Student: The target is a DUF427 domain-containing protein from Caulobacteraceae: MLTPGPDHPITVEPARNRWRARFAGHVIADSDDVLILQEANLAPVVYFPRDDVAMEYMGRSDHVTHCPYKGDATYYTLRMESYVEDDVAWSYESPAEAVARINGRIAFYPDRVEVYEVDDAAVNPKHDREDDAAREDVDAVVQHTDSGAGTSQREHWEPNVEGPGGGLR

The starting minibinder is: MKLEPVDKKEELELEEYTVTKYYYEVGDYLIKIHVQKNKKTGRVRVFVYIYDKNKEDVLGPIPLPVRSVEEAIEYLEEFFA

Predicted complex (target, then binder):
């Protein structure tokens, strides 16, 4: 394993704010205890505690990659009823010592899963001037739980999986 | 309004977690409360799914500031009251 240094710096720091991951309109991770990994000139990566991820939707895949600084990453396919996104998340379950703090945490590719900060100062006043009273009750619950920084309860998601057995065997 | 239990309880065994799924109805909504328990530490995370039975809309896992089914029900009954 290579050791981080001035030529290839790696830092791991707690985030200041709450972070969430959203896929197909659903919040699948939510934590005030994420770590931000910054590596050299690469984009920062948000690592969620495994306990703060809805792990029932995370299927371990056969895909493995190796980082000479971080170790071996195992990958997960995100599988919801009508949506499958292969190898969209990863975890270092035996990380190198320099990044030991990310052990077992889950990270997502941000171009396929929306990963975002929650603005704690905003109660997120997103309410739709909708014509559905029943949905108003649901919106109140969502607003109260502070789930709304980018979530869209009114957003219509189209399935991205076609074929026999949208659910797995 | 009271959340009415559906006589259905499911348990899913993952490698590191158990997930217990509870079902309730209120008005036109089906409420699924998923309790994810870390088998080693006992830490609990509660996820809530709310389905509109008439429109097939789904609110995915919603983080509630609760740590048990009883707390989740209490929280939700105030909003449906």
């Amino acid at each position: 394993m290579l050791t981080p240094g001035p030529d290839h710096p790696i830092t791991v720091e707690p985030a200041r704010n709450r972070w969430r991951a959203r896929f197909a309109g659903h919040v699948i991770a939510d934590s005030d205890d994420v770590l931000i990994l910054q590596e050299a000139n690469l984009a920062p990566v948000v690592y969620f505690p495994r306990d703060d991820v809805a792990m029932e939707y995370m299927g371990r895949s056969d895909h493995v990659t190796h980082c000479p600084y971080k170790g071996d990453a195992t990958y997960y396919t995100l599988r919801m009823e009508s949506y499958v996104e292969d190898d969209v998340a990863w975890s270092y379950e035996s990380p190198a010592e320099a990044v030991a703090r990310i052990n077992g945490r889950i990270a997502f590719y941000p171009d396929r899963v929306e990963v975002y900060e929650v603005d704690d100062a905003a109660v997120n006043p997103k309410h739709d001037r909708e014509d559905d009273a029943a949905r108003e009750d649901v919106d109140a619950v969502v607003q109260h739980t502070d789930s709304g920084a980018g979530t869209s309860q009114r957003e219509h998601w189209e399935p991205n999986v076609e074929g026999p057995g949208g659910g797995l065997r | 309004m009271k959340l009415e239990p559906v006589d259905k309880k499911e348990e899913l065994e993952l490698e590191e977690y158990t997930v217990t799924k509870y079902y309730y109805e209120v008005g036109d909504y089906l409420i699924k409360i998923h309790v994810q328990k870390n088998k080693k530490t006992g830490r609990v995370r509660v996820f809530v799914y709310i389905y509109d039975k008439n429109k097939e809309d789904v609110l995915g896992p919603i983080p509630l500031p609760v740590r048990s089914v009883e707390e989740a029900i209490e929280y939700l009954e105030e909003f449906f009251a």

All structures and effects of substitutions here are computed, not measured.

What do N38R and F47L do to the binder? Asn38 hydrogen-bonds to target Asp51, and Phe47 rests against target Val53 and Ala54.

Tutor: Computed binding drops sharply, and no reliable complex emerges. Arginine may be too long for the Asp51 contact, or leucine too small to replace the ring. The starting design remains our template.

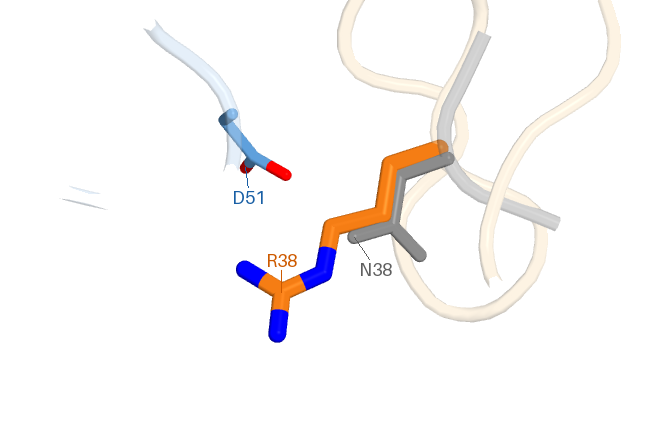
N38R near target Asp51, overlaid on the template's pose, with the old side chain gray, the new one orange and target residues blue. Each close-up shows one of several predicted models, with close polar atoms joined by dashes; the text counts only contacts that most of the models share.

Student: What about Y29I and Q36I? Tyr29 touches target Ala134 and Val138, bonding to the former's backbone, while Gln36 bonds to the backbone of target Val53 and Met55.

Tutor: Predicted binding is far weaker, with no dependable pose. Isoleucine's side chain cannot form hydrogen bonds, a plausible cost at either position.

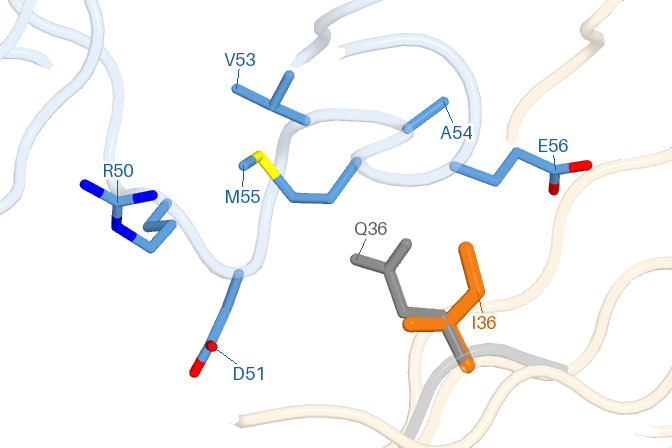
Q36I on the template's pose, near target Val53, Ala54 and Met55.

Student: Suppose Q36S comes with R43N and Y75W? Arg43 forms a salt bridge with target Asp51, and Tyr75 hydrogen-bonds to target His144.

Tutor: The calculation strongly disfavors this variant and cannot place it with confidence. Serine may fall short of the target backbone, asparagine lacks the charge, and tryptophan lacks the hydroxyl.

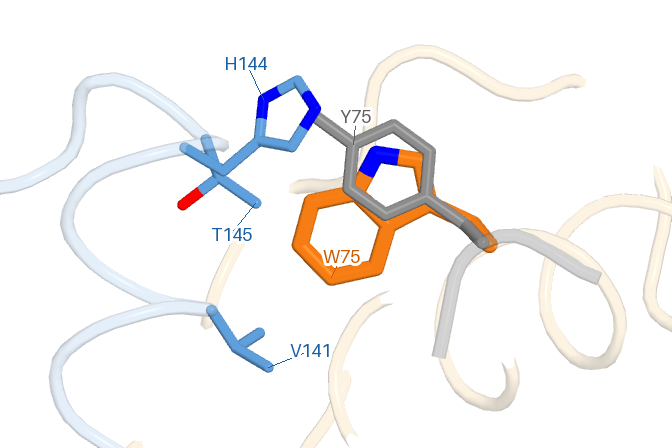
Y75W on the template's pose, beside target Val141, His144 and Thr145.

Student: And K21L, I50F and F80R? Lys21 pairs with target Glu56, Ile50 touches target Val138, and Phe80 lies against target Asp137.

Tutor: Together they are predicted to be very damaging. The pose is uncertain, so a lost salt bridge or crowding by the new phenylalanine are only possibilities.

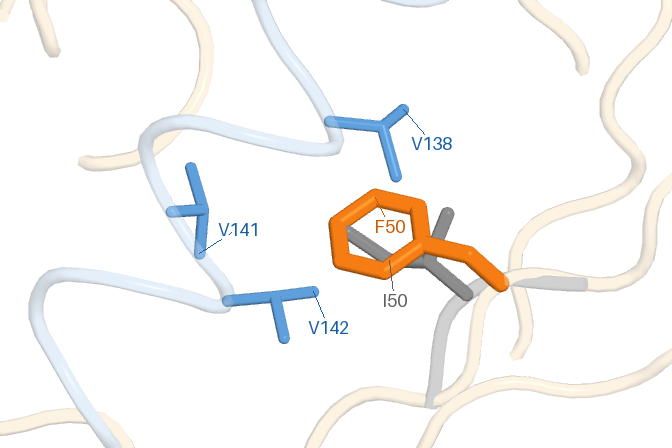
I50F with target Val138, Val141 and Val142.

Student: Y17F and Y49F each remove a hydroxyl. Tyr17 hydrogen-bonds to target Arg50 and Asp51, and Tyr49 to target Tyr57. What happens?

Tutor: The pair is predicted to be tolerated, without improvement, so the template stays. In a shifted pose, Phe17 still packs against target Arg50, Asp51 and Met55, and Phe49 against target Tyr57 and Leu168. Ring packing, plus a new bond from the binder's Gly60 backbone to target His26, may offset the missing bonds.

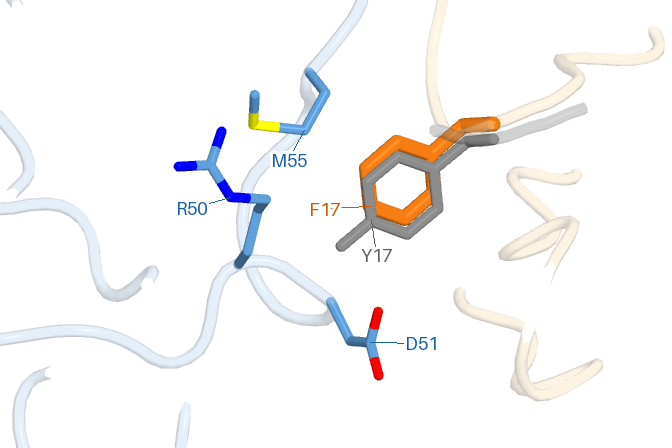
Y17F with target Arg50, Asp51 and Met55.

Student: What of E56G in a binder loop and E78D in its helix? Neither original residue has a steady target contact.

Tutor: Computed binding goes up, and this variant becomes the template. The binder repositions, with Asp78 forming a salt bridge to target Arg129 and Phe79 reaching target Val138. The shorter acid may suit that arginine, though Gly56, still without a partner, could help by loosening the loop.

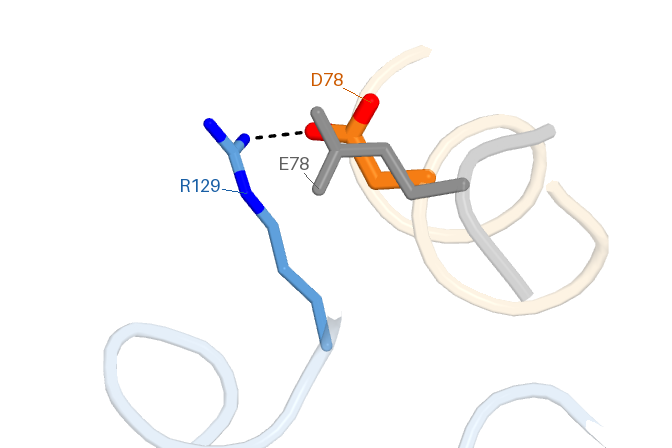
E78D with target Arg129.

Student: How do L30E, K32H and P65T fare? The first two sit in the third strand and the other in a loop, all without persistent target contacts.

Tutor: They are predicted to boost binding, and all three join the template. Glu30 pairs with target Arg169, which His32 only grazes. Thr65 lies against target Arg18 and bonds through its backbone to target Asn124. Binder Tyr49 also gains a bond to the backbone of target Val27. Charge pairing and a loop freed from proline probably help, but their contributions cannot be separated.

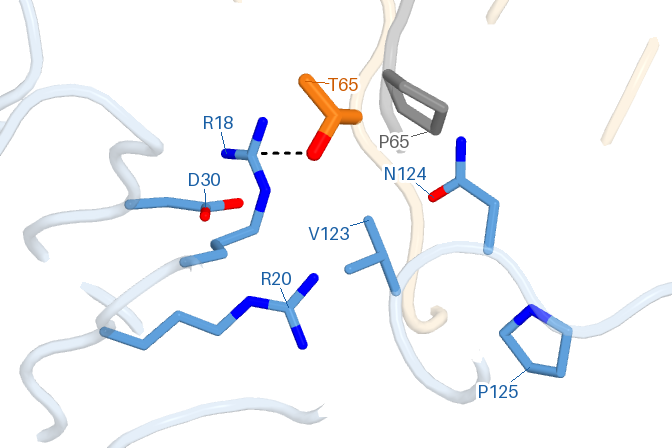
P65T with target residues including Arg18 and Asn124.

Student: And L59Y with A81K? Leu59 touches target Val138, while the terminal Ala81 has no regular partner.

Tutor: Predicted binding is essentially unchanged, so neither is kept. Tyr59 merely brushes target Gln153, and Lys81 skims target His127 and Asp132. Such glancing contacts probably add little.

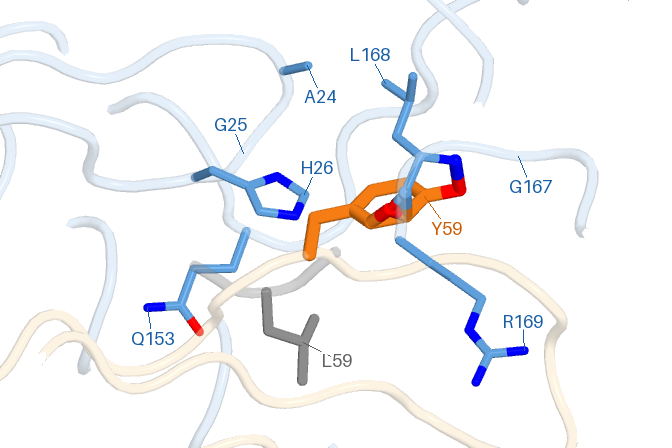
L59Y with target residues including His26, Gln153 and Leu168.

Student: What if Y49F returns with F79V and F80V? Tyr49 has its bond to target Val27, Phe79 contacts target His127, Val138 and Val141, and Phe80 meets Val138 too.

Tutor: Computed binding goes down. The pose shifts, and Phe49 keeps its packing but loses the bond. Val79 reaches only target Val141, while Val80 retains target Val138. Since Y49F is tolerated in the earlier pairing, shrinking residue 79 is a reasonable suspect, although the hydroxyl at 49 now has a different partner.

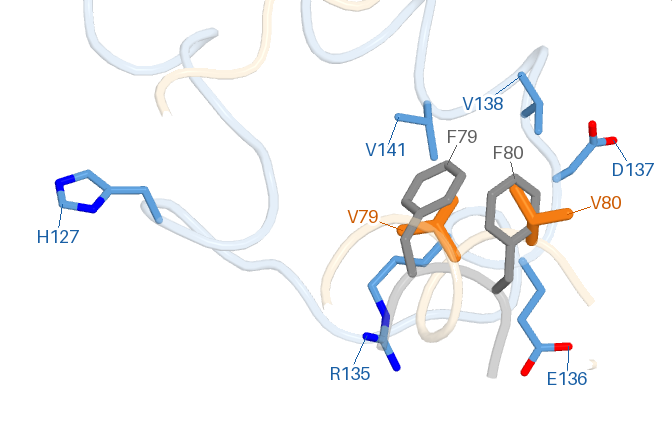
F79V and F80V near target His127, Val138 and Val141.

Student: How about E16D and R45D? Glu16 pairs with target Arg50. Arg45 forms a salt bridge with target Asp30 and touches target Asp52, but also sits near the target's positive Arg18.

Tutor: Predicted binding is much weaker, and no trustworthy pose remains. Placing an acid beside two target aspartates likely causes repulsion, and shortening residue 16 may strain its salt bridge.

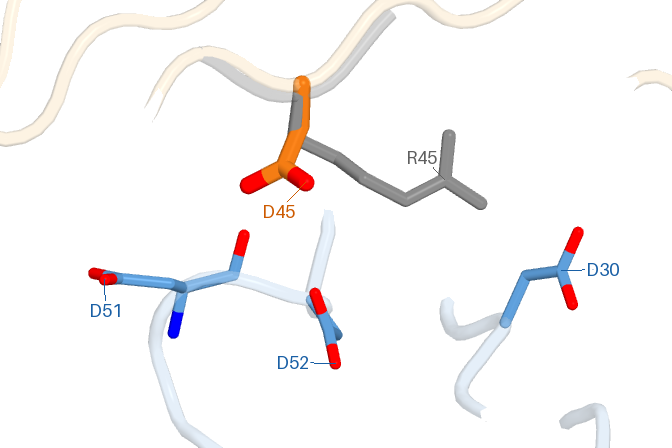
R45D on the template's pose, beside target Asp30, Asp51 and Asp52.

Student: What follows from L14E, R43M and P63V? Leu14 rests on target Met55 and Glu56, Arg43 pairs with target Asp51 and Asp52, and Pro63 lightly touches target Arg20 and Val123 through Pro125.

Tutor: They are predicted to diminish binding greatly. In an altered pose, Glu14 hardly reaches its neighbors, and Met43 touches target Asp51 without either salt bridge. Val63 meets target Val27, apparently too little to repay the lost packing and charge pairing.

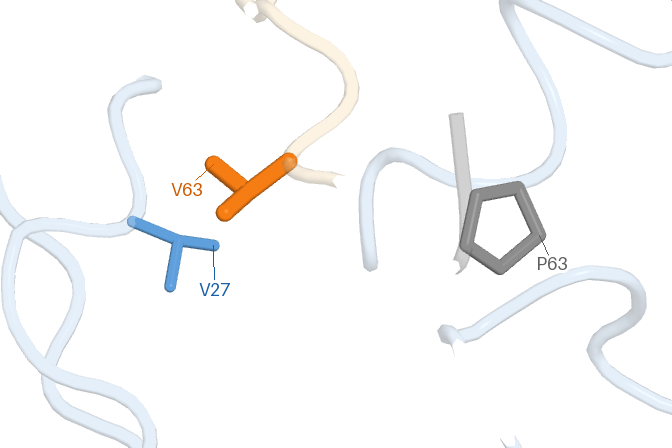
P63V near target Val27, with the old binder overlaid on the new pose.

Student: And L14M, Y17R and F79Y? Leu14 and Tyr17 share target Met55, Tyr17 also bonds to target Arg50 and Asp51, and Phe79 sits among target His127, Val138 and Val141.

Tutor: This variant is heavily disfavored by the calculation. The binder moves, though Met14 keeps leucine's contacts. Arg17 gains a salt bridge to target Asp51 but packs only against target Met55, and Tyr79 trades its packing for a bond to target His144. The new polar contacts seem poor replacements for aromatic packing.

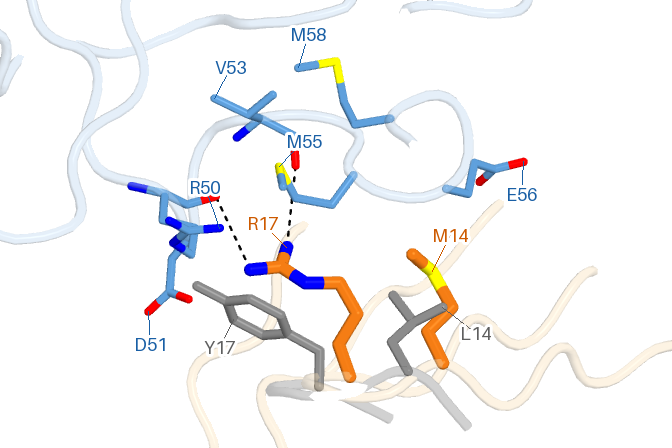
Y17R and L14M near target Arg50, Asp51, Met55 and Glu56.

Student: What do Q36K, V58L and D78E do? Gln36 bonds to the target backbone at Val53 and Met55, Val58 lies against target Gly25, His26 and Leu168, and Asp78 pairs with target Arg129.

Tutor: Computed binding falls steeply. Lys36 bonds to the target backbone at Asp51 and Val53 instead, while Leu58 and Glu78 have no lasting contacts. Even conservative substitutions may spoil a fit, though none can be blamed alone.

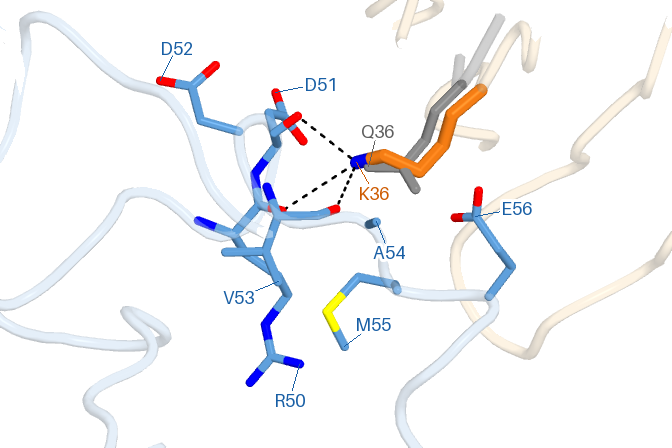
Q36K near target Asp51, Val53 and Met55.

Student: What about H32Y and G56F? His32 just brushes target Arg169, and Gly56 has no stable contact.

Tutor: Predicted binding is weaker. Tyr32 still only grazes that arginine and Phe56 finds no partner, so their contacts don't explain the result. The pose does shift, parting binder Tyr49 from target Tyr57.

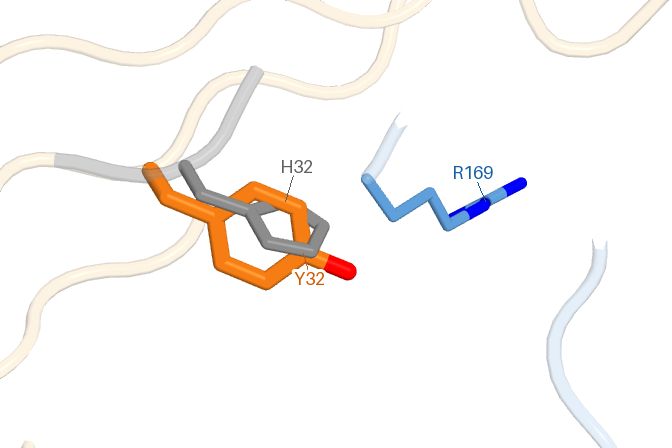
H32Y with target Arg169.

Student: And Y17W, Y51Q and P63S? Tyr17 sits against target Arg50, Asp51 and Met55, Tyr51 bonds to target His26 and touches target Arg169, and Pro63 skims the target around Asn124.

Tutor: The combination is predicted to be severely damaging, leaving no credible pose. Tryptophan may be too bulky where tyrosine and phenylalanine fit, and glutamine may miss the ring packing at 51.

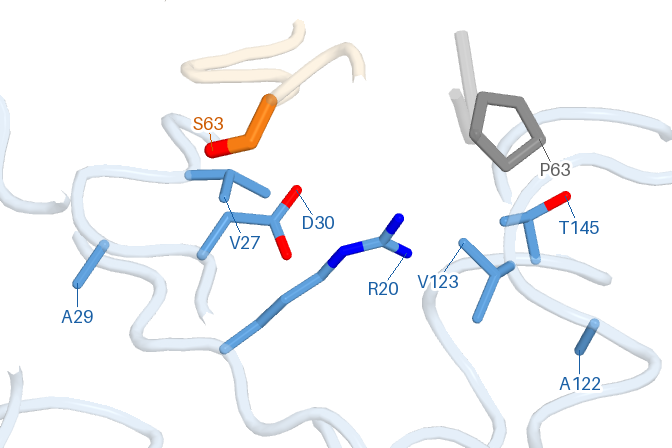
P63S on the template's pose, near target Arg20, Val27 and Val123.

Student: Which design is best overall?

Tutor: The template carrying L30E, K32H, E56G, P65T and E78D, whose predicted binding is far stronger than the starting design's: MKLEPVDKKEELELEEYTVTKYYYEVGDYEIHIHVQKNKKTGRVRVFVYIYDKNKGDVLGPIPLTVRSVEEAIEYLEDFFA

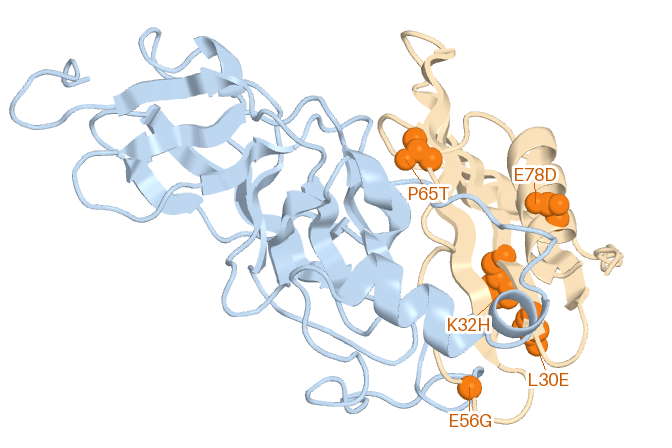
The final complex, with the target pale blue, the binder pale orange and the substituted side chains as orange spheres.

Student: So what does this target want from a binder?

Tutor: The predictions favor matched charges: binder Arg43 and Arg45 against target Asp30, Asp51 and Asp52, binder Lys21 against target Glu56, and binder Glu16, Glu30 and Asp78 against target Arg50, Arg169 and Arg129, respectively. They also favor glutamine at binder position 36 to bond with the target backbone, aromatic rings at 17, 47, 49, 51 and 79 for packing, aliphatic side chains at 14 and 58, and threonine at 65.

Because the substitutions come in groups, each preference is an inference. Still, the calculation disfavors variants that neutralize or reverse those binder charges, replace Gln36, or exchange those rings for smaller or charged side chains.